# Minibinder variants against a Mycoplasmopsis Gp15 family protein

Target, a Gp15 family bacteriophage protein from Mycoplasmopsis: MPLLIDYIQDLDLIVSAFKAQYNISPDMILKLKGKEFIAYLSALSDDTLLSKVITARSLDDSQLSDGYKELKKRFKLNLRANENSASSALVSFAKAMGRKGL

Starting design, a 63-residue minibinder: MDLSPEAKEAVRILKKLGFEILDIAELSPDTHLIAVRAVDDPSKPAMIIIDGDKVRILPRRPQ

The site had two largely hydrophobic parts. The binder's strands covered target Tyr7, Ile8, Leu11, Leu30 and Phe37, while its first helix and nearby strand residues met the target helix bearing Leu90, Phe93, Ala94 and Met97. All structures and binding effects here are computed estimates, which only experiments could confirm.

## 1. Pro45Ala and Lys54Glu

Together, Pro45Ala and Lys54Glu were predicted to destabilize the complex severely. In the binder's third strand, Ala45 only grazed target Leu30, against which proline had packed. In the fourth strand, Glu54 left target Ile8 for Arg80 and Asn82, and binder Ile57 lost target Leu90. Weaker hydrophobic packing may explain the result, though neither edit was isolated.

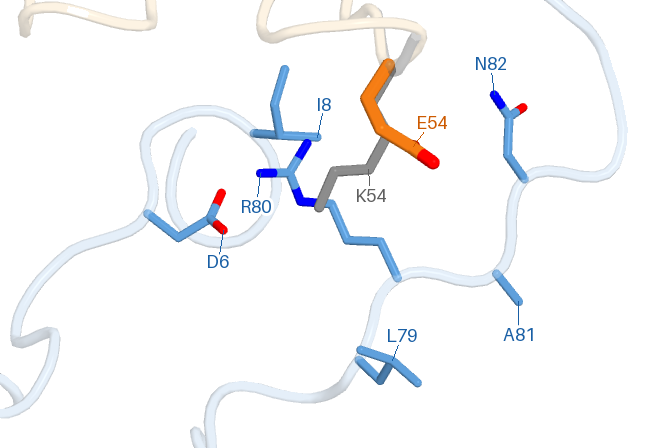
Lys54Glu, with the old side chain in gray, the new in orange, and target residues including Ile8, Arg80 and Asn82 in blue. Only one of the repeated predictions is pictured each time, with dashes for its possible hydrogen bonds; the text counts only contacts that most of the models share.

## 2. Leu17Glu

With Leu17Glu, predicted binding was essentially unchanged. Leucine, in the binder's first helix, had packed against target Val91 and Ala94, whereas glutamate kept only Ala94. Tolerance of a charge suggests that this position was partly exposed. The starting sequence remained the working design.

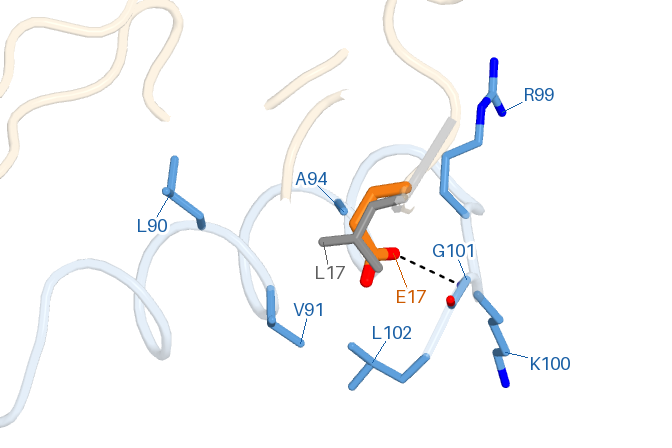
Leu17Glu with target Val91, Ala94 and Arg99 to Leu102.

## 3. Asp53Ile

Asp53Ile greatly reduced predicted binding and was discarded. Asp53, in the loop between the binder's third and fourth strands, had made a backbone-to-backbone hydrogen bond with target Ala86. The variant could not be placed reliably on the target. Aspartate suits tight turns much better than branched isoleucine, so the edit may have distorted the loop presenting that bond.

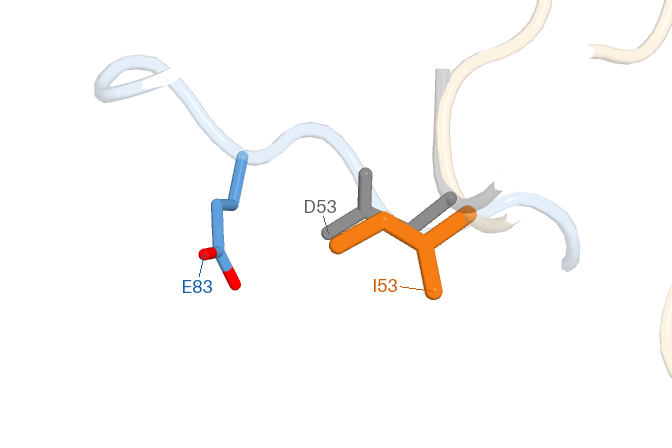
Asp53Ile with target Glu83.

## 4. Phe19Tyr and Arg56Leu

Pairing Phe19Tyr with Arg56Leu was predicted to be strongly destabilizing, and no trustworthy bound arrangement emerged. Phe19, in the binder's first strand, had rested on target Ala94 and Met97, where an added hydroxyl might fit poorly. Arg56, in the fourth strand, had packed against target Ile8 and Leu11, hydrogen-bonded to the Ile8 backbone and formed a salt bridge with Asp12. Leucine's side chain can make neither polar interaction, but either edit could have been responsible. Both were dropped.

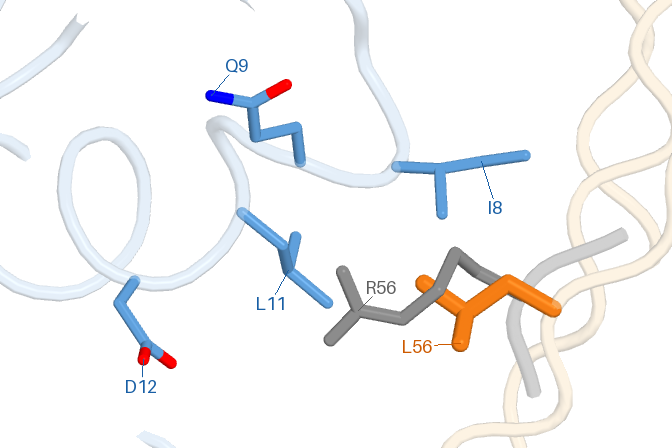
Arg56Leu with target Ile8, Gln9, Leu11 and Asp12.

## 5. Leu17Tyr

Leu17Tyr improved predicted binding. Tyrosine kept leucine's contacts with target Val91 and Ala94 and reached Lys95, Arg99, Lys100 and Gly101, while its backbone hydrogen-bonded to Arg99. Binder Lys16 also gained a backbone bond with target Leu102, although binder Leu14 lost target Leu90. The broad ring plausibly offered a surface for the target's C-terminal tail to settle against. This variant became the working design.

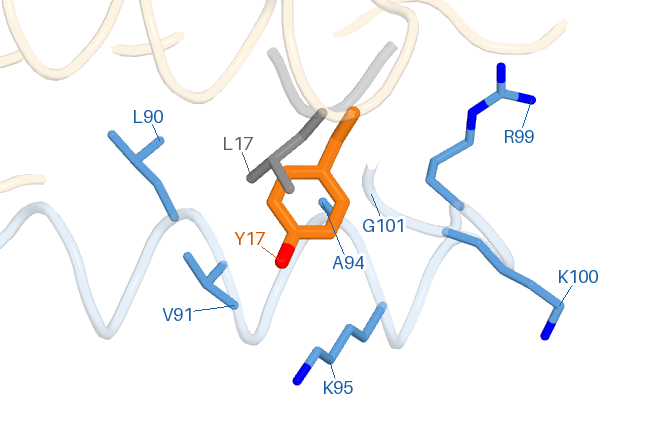
Leu17Tyr with target Val91, Ala94, Lys95 and Arg99 to Gly101.

## 6. Ala35Leu and Asp51Ser

The combination of Ala35Leu and Asp51Ser was predicted to stabilize the complex. In the binder's second strand, Ala35 had only brushed target Leu32, whereas leucine packed against Lys33. In the third strand, Ser51 kept the contact with target Ile8 while removing a negative charge near target Asp6. Added packing, reduced repulsion or both could account for the gain. Both edits were carried forward.

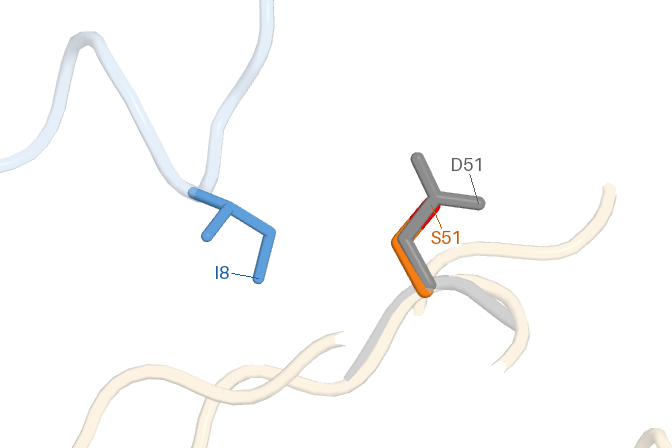
Asp51Ser with target Ile8.

## 7. Pro45Arg, Lys54Val and Arg60Ser

Predicted binding improved with Pro45Arg, Lys54Val and Arg60Ser, and all three entered the working design. Arg45 retained proline's packing on target Leu30, added Lys31 and hydrogen-bonded to the Leu30 backbone. Val54, a residue well suited to strands, stayed on target Ile8. In the binder's C-terminal loop, Arg60 had by now been only loosely touching target Asp12, and serine lay lightly against Asp27, Leu30 and Met97. The new hydrogen bond is a plausible contributor, but this variant could not apportion credit.

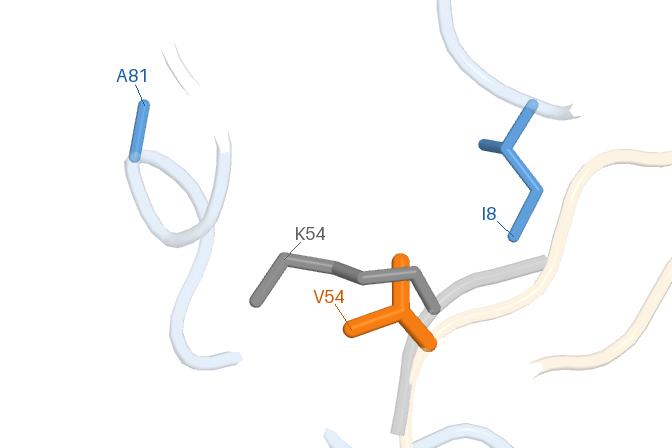
Lys54Val with target Ile8 and Ala81.

## 8. Lys16Arg

Lys16Arg made no appreciable difference to predicted binding and was not kept. Lysine, in the binder's first helix, had been skimming target Lys100, Gly101 and Leu102. Arginine packed against Leu102 and made a backbone-to-backbone hydrogen bond with it. Contacts at the very end of a chain may be too mobile to add much.

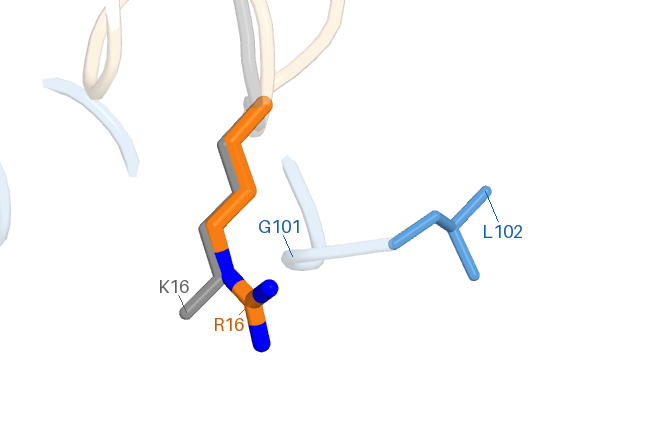
Lys16Arg with target Gly101 and Leu102.

## 9. Tyr17Leu and Ser60Arg

Restoring two starting residues through Tyr17Leu and Ser60Arg reduced predicted binding. Leu17 kept target Val91, Ala94 and the backbone bond to Arg99, but exchanged packing along Arg99 to Gly101 for Leu102. Arg60 gave up serine's light contacts and scarcely reached target Asp12, while binder Phe19 lost target Phe93. Either reversion might have carried the cost, and the working design stood.

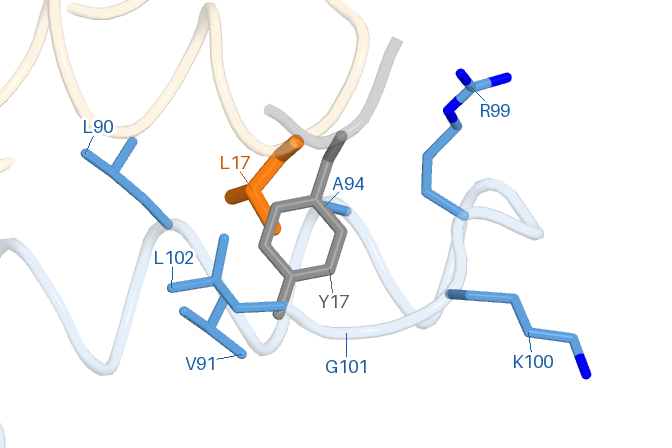
Tyr17Leu with target Val91, Ala94 and Arg99 to Leu102.

## 10. Ser28Gln and Asp53Asn

Ser28Gln with Asp53Asn was predicted to destabilize the complex, so neither was adopted. Gln28, in the binder's first strand, packed against target Tyr7, which serine had hardly touched. Asn53 preserved the backbone-to-backbone bond with target Ala86 but lost aspartate's second hydrogen bond to that backbone and its packing on Ser85. Asparagine also suits turns, so aspartate may offer something beyond loop shape, although Gln28 could equally have caused the decline.

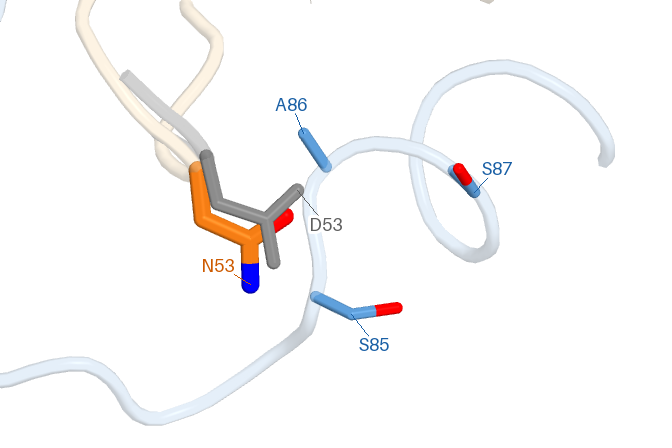
Asp53Asn with target Ser85, Ala86 and Ser87.

## 11. Glu9Lys, Asp40Glu and Ser60Gln

The variant carrying Glu9Lys, Asp40Glu and Ser60Gln had reduced predicted binding and was set aside. Lys9, in the binder's first helix, gained a hydrogen bond to target Ser87, and Gln60 bonded to target Asp27 and packed on Leu30. However, lengthening loop residue Asp40 to glutamate came with the loss of its salt bridge to target Arg99. Binder Lys44 and Ile57 also lost target Met97 and Leu90, respectively. These losses may have outweighed the new bonds.

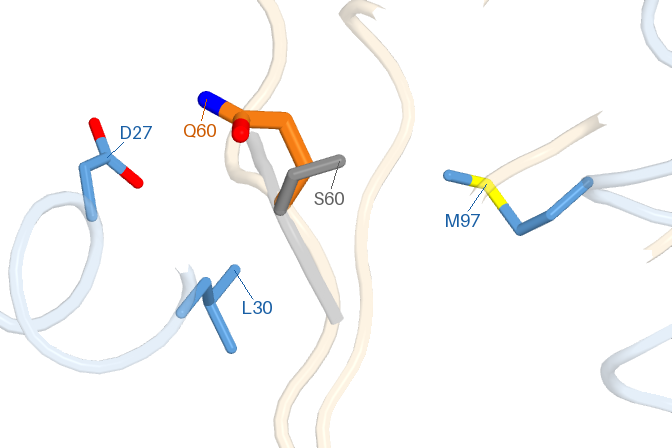
Ser60Gln with target Asp27, Leu30 and Met97.

## 12. Ser60Arg

On its own, Ser60Arg was predicted to destabilize the complex. Arginine replaced serine's glancing contacts with a salt bridge to target Asp12, and binder Pro62 gained packing on target Phe93, Ala96 and Met97. The contacts do not explain the decline. Serine was retained, and the result suggests that Arg60 alone could account for the loss in variant 9.

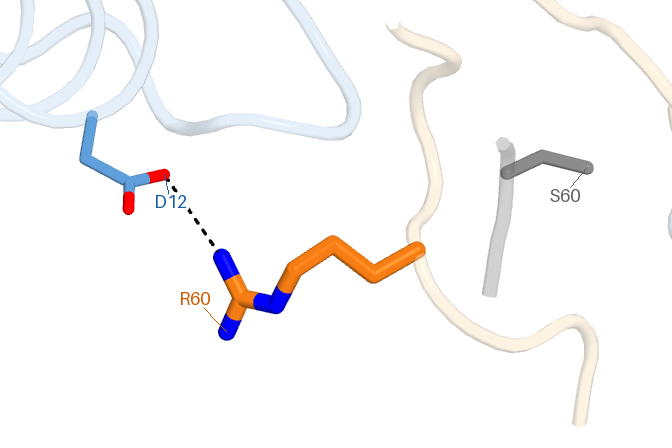
Ser60Arg with target Asp12, the old binder overlaid on the new pose.

## 13. Tyr17Arg

Tyr17Arg left predicted binding about level, and tyrosine stayed. Arginine packed only on target Ala94, losing Val91, the Arg99 to Gly101 stretch and the backbone bond to Arg99. Elsewhere, binder Val54 gained target Arg80 and binder Pro59 gained target Phe93, perhaps in compensation. Tyrosine's contacts with the target's tail therefore appeared dispensable in this background, despite its earlier advantage over leucine.

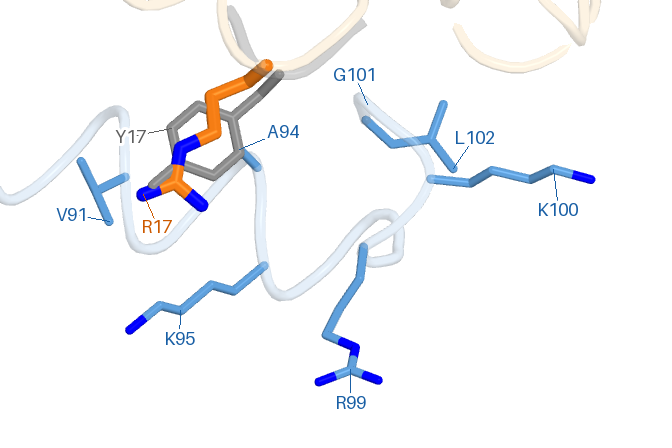
Tyr17Arg with target Val91, Ala94, Lys95 and Arg99 to Leu102.

## 14. Leu58Val

Shortening a fourth-strand side chain with Leu58Val reduced predicted binding. Leucine had packed against target Leu30, while valine barely reached Leu30 or Leu11. Binder Ile49 also lost target Tyr7, although binder Ile50 gained target Ala86. Valine was probably too short to fill this hydrophobic patch, and leucine was kept.

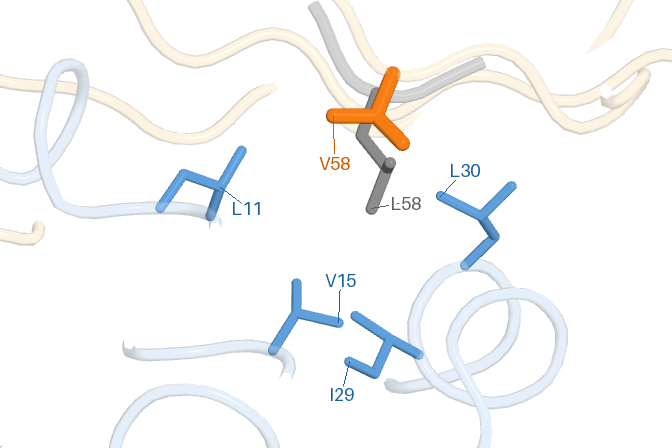
Leu58Val with target Leu11, Val15, Ile29 and Leu30.

## 15. Ala10Gly, Ile13His and Leu35Ala

Predicted binding fell sharply with Ala10Gly, Ile13His and Leu35Ala, and none was retained. In the binder's first helix, position 10 remained marginal to target Leu90, while His13 touched target Val91 in place of isoleucine's Ser87. Ala35 lost target Lys33. Binder Tyr17, Phe19 and Lys44 also lost target Val91, Ala94 and Met97, respectively. Glycine tends to weaken helices and histidine is more polar than isoleucine, so the helix may have been unsettled, but the individual effects are unknown.

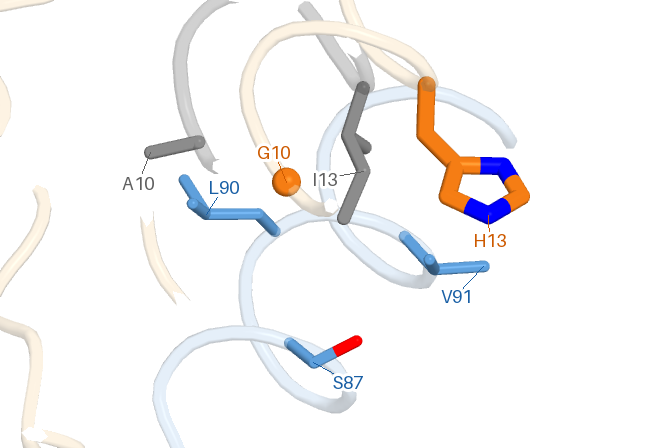
Ile13His and Ala10Gly with target Ser87, Leu90 and Val91.

## 16. Ser28Gln and Ser60Arg

Combining Ser28Gln with Ser60Arg was predicted to destabilize the complex greatly, and the working design was left as it was. Gln28 again packed on target Tyr7, while Arg60 found no stable partner. Binder Asp53 lost target Ser85 and one hydrogen bond to Ala86, and binder Leu58 moved from target Leu30 to Leu11. The drop exceeded that from Ser60Arg alone, suggesting that Gln28 added a cost here, perhaps by shifting the binder's strands.

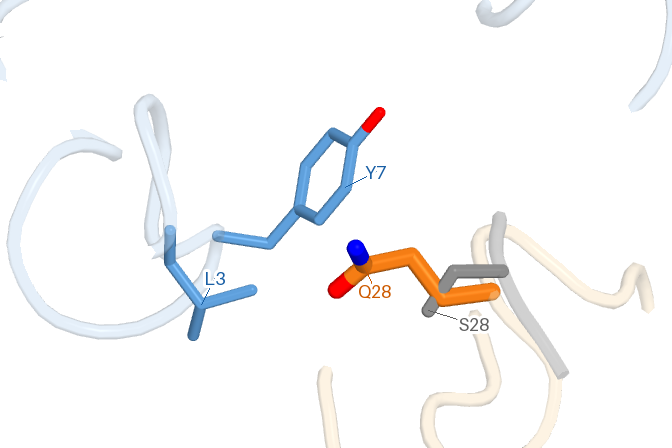
Ser28Gln with target Leu3 and Tyr7.

## The resulting design

The best design overall was variant 7, carrying Leu17Tyr, Ala35Leu, Pro45Arg, Asp51Ser, Lys54Val and Arg60Ser. Its interface was modelled with confidence, and its predicted binding was far better than that of the starting design.

Final sequence: MDLSPEAKEAVRILKKYGFEILDIAELSPDTHLILVRAVDDPSKRAMIIISGDVVRILPSRPQ

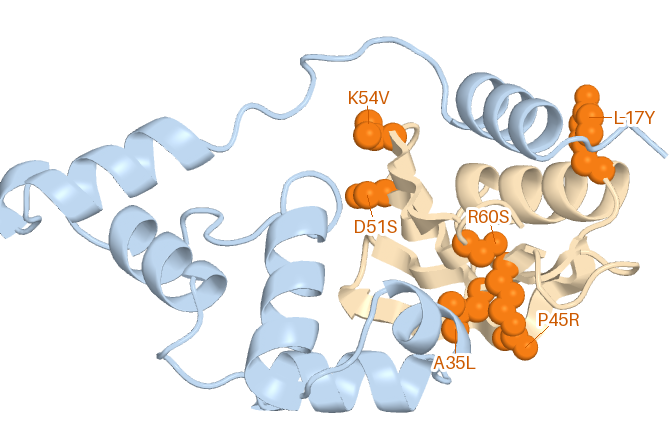
The whole final complex, with the target in pale blue, the binder in pale orange and side chains that differ from the start as orange spheres.

## What the predictions favor

The predictions favor hydrophobic coverage of both parts of the site. Binder Leu27, Leu33, Met47, Ile49, Val54 and Leu58 covered the surface around target Tyr7, Ile8, Leu30 and Phe37, while binder Leu14, Phe19, Ile48 and Ile57 met the helix from target Leu90 to Met97. Many of these were never varied, but position 58 preferred leucine's reach to valine's. At position 17, tyrosine outperformed leucine, and arginine did about as well as tyrosine.

The favored polar contacts were binder Asp53 with the target Ala86 backbone, binder Arg56 with target Asp12, binder Asp40 with target Arg99, and binder Arg45 with the target Leu30 backbone. The last three were tested only alongside other edits, as were Leu35 and the uncharged Ser51 near target Asp6.

The predictions argue most directly against isoleucine at binder position 53, valine at 58 and arginine in place of Ser60, and more tentatively against glutamine at 28. An extra hydrogen bond or salt bridge did not by itself ensure better predicted binding.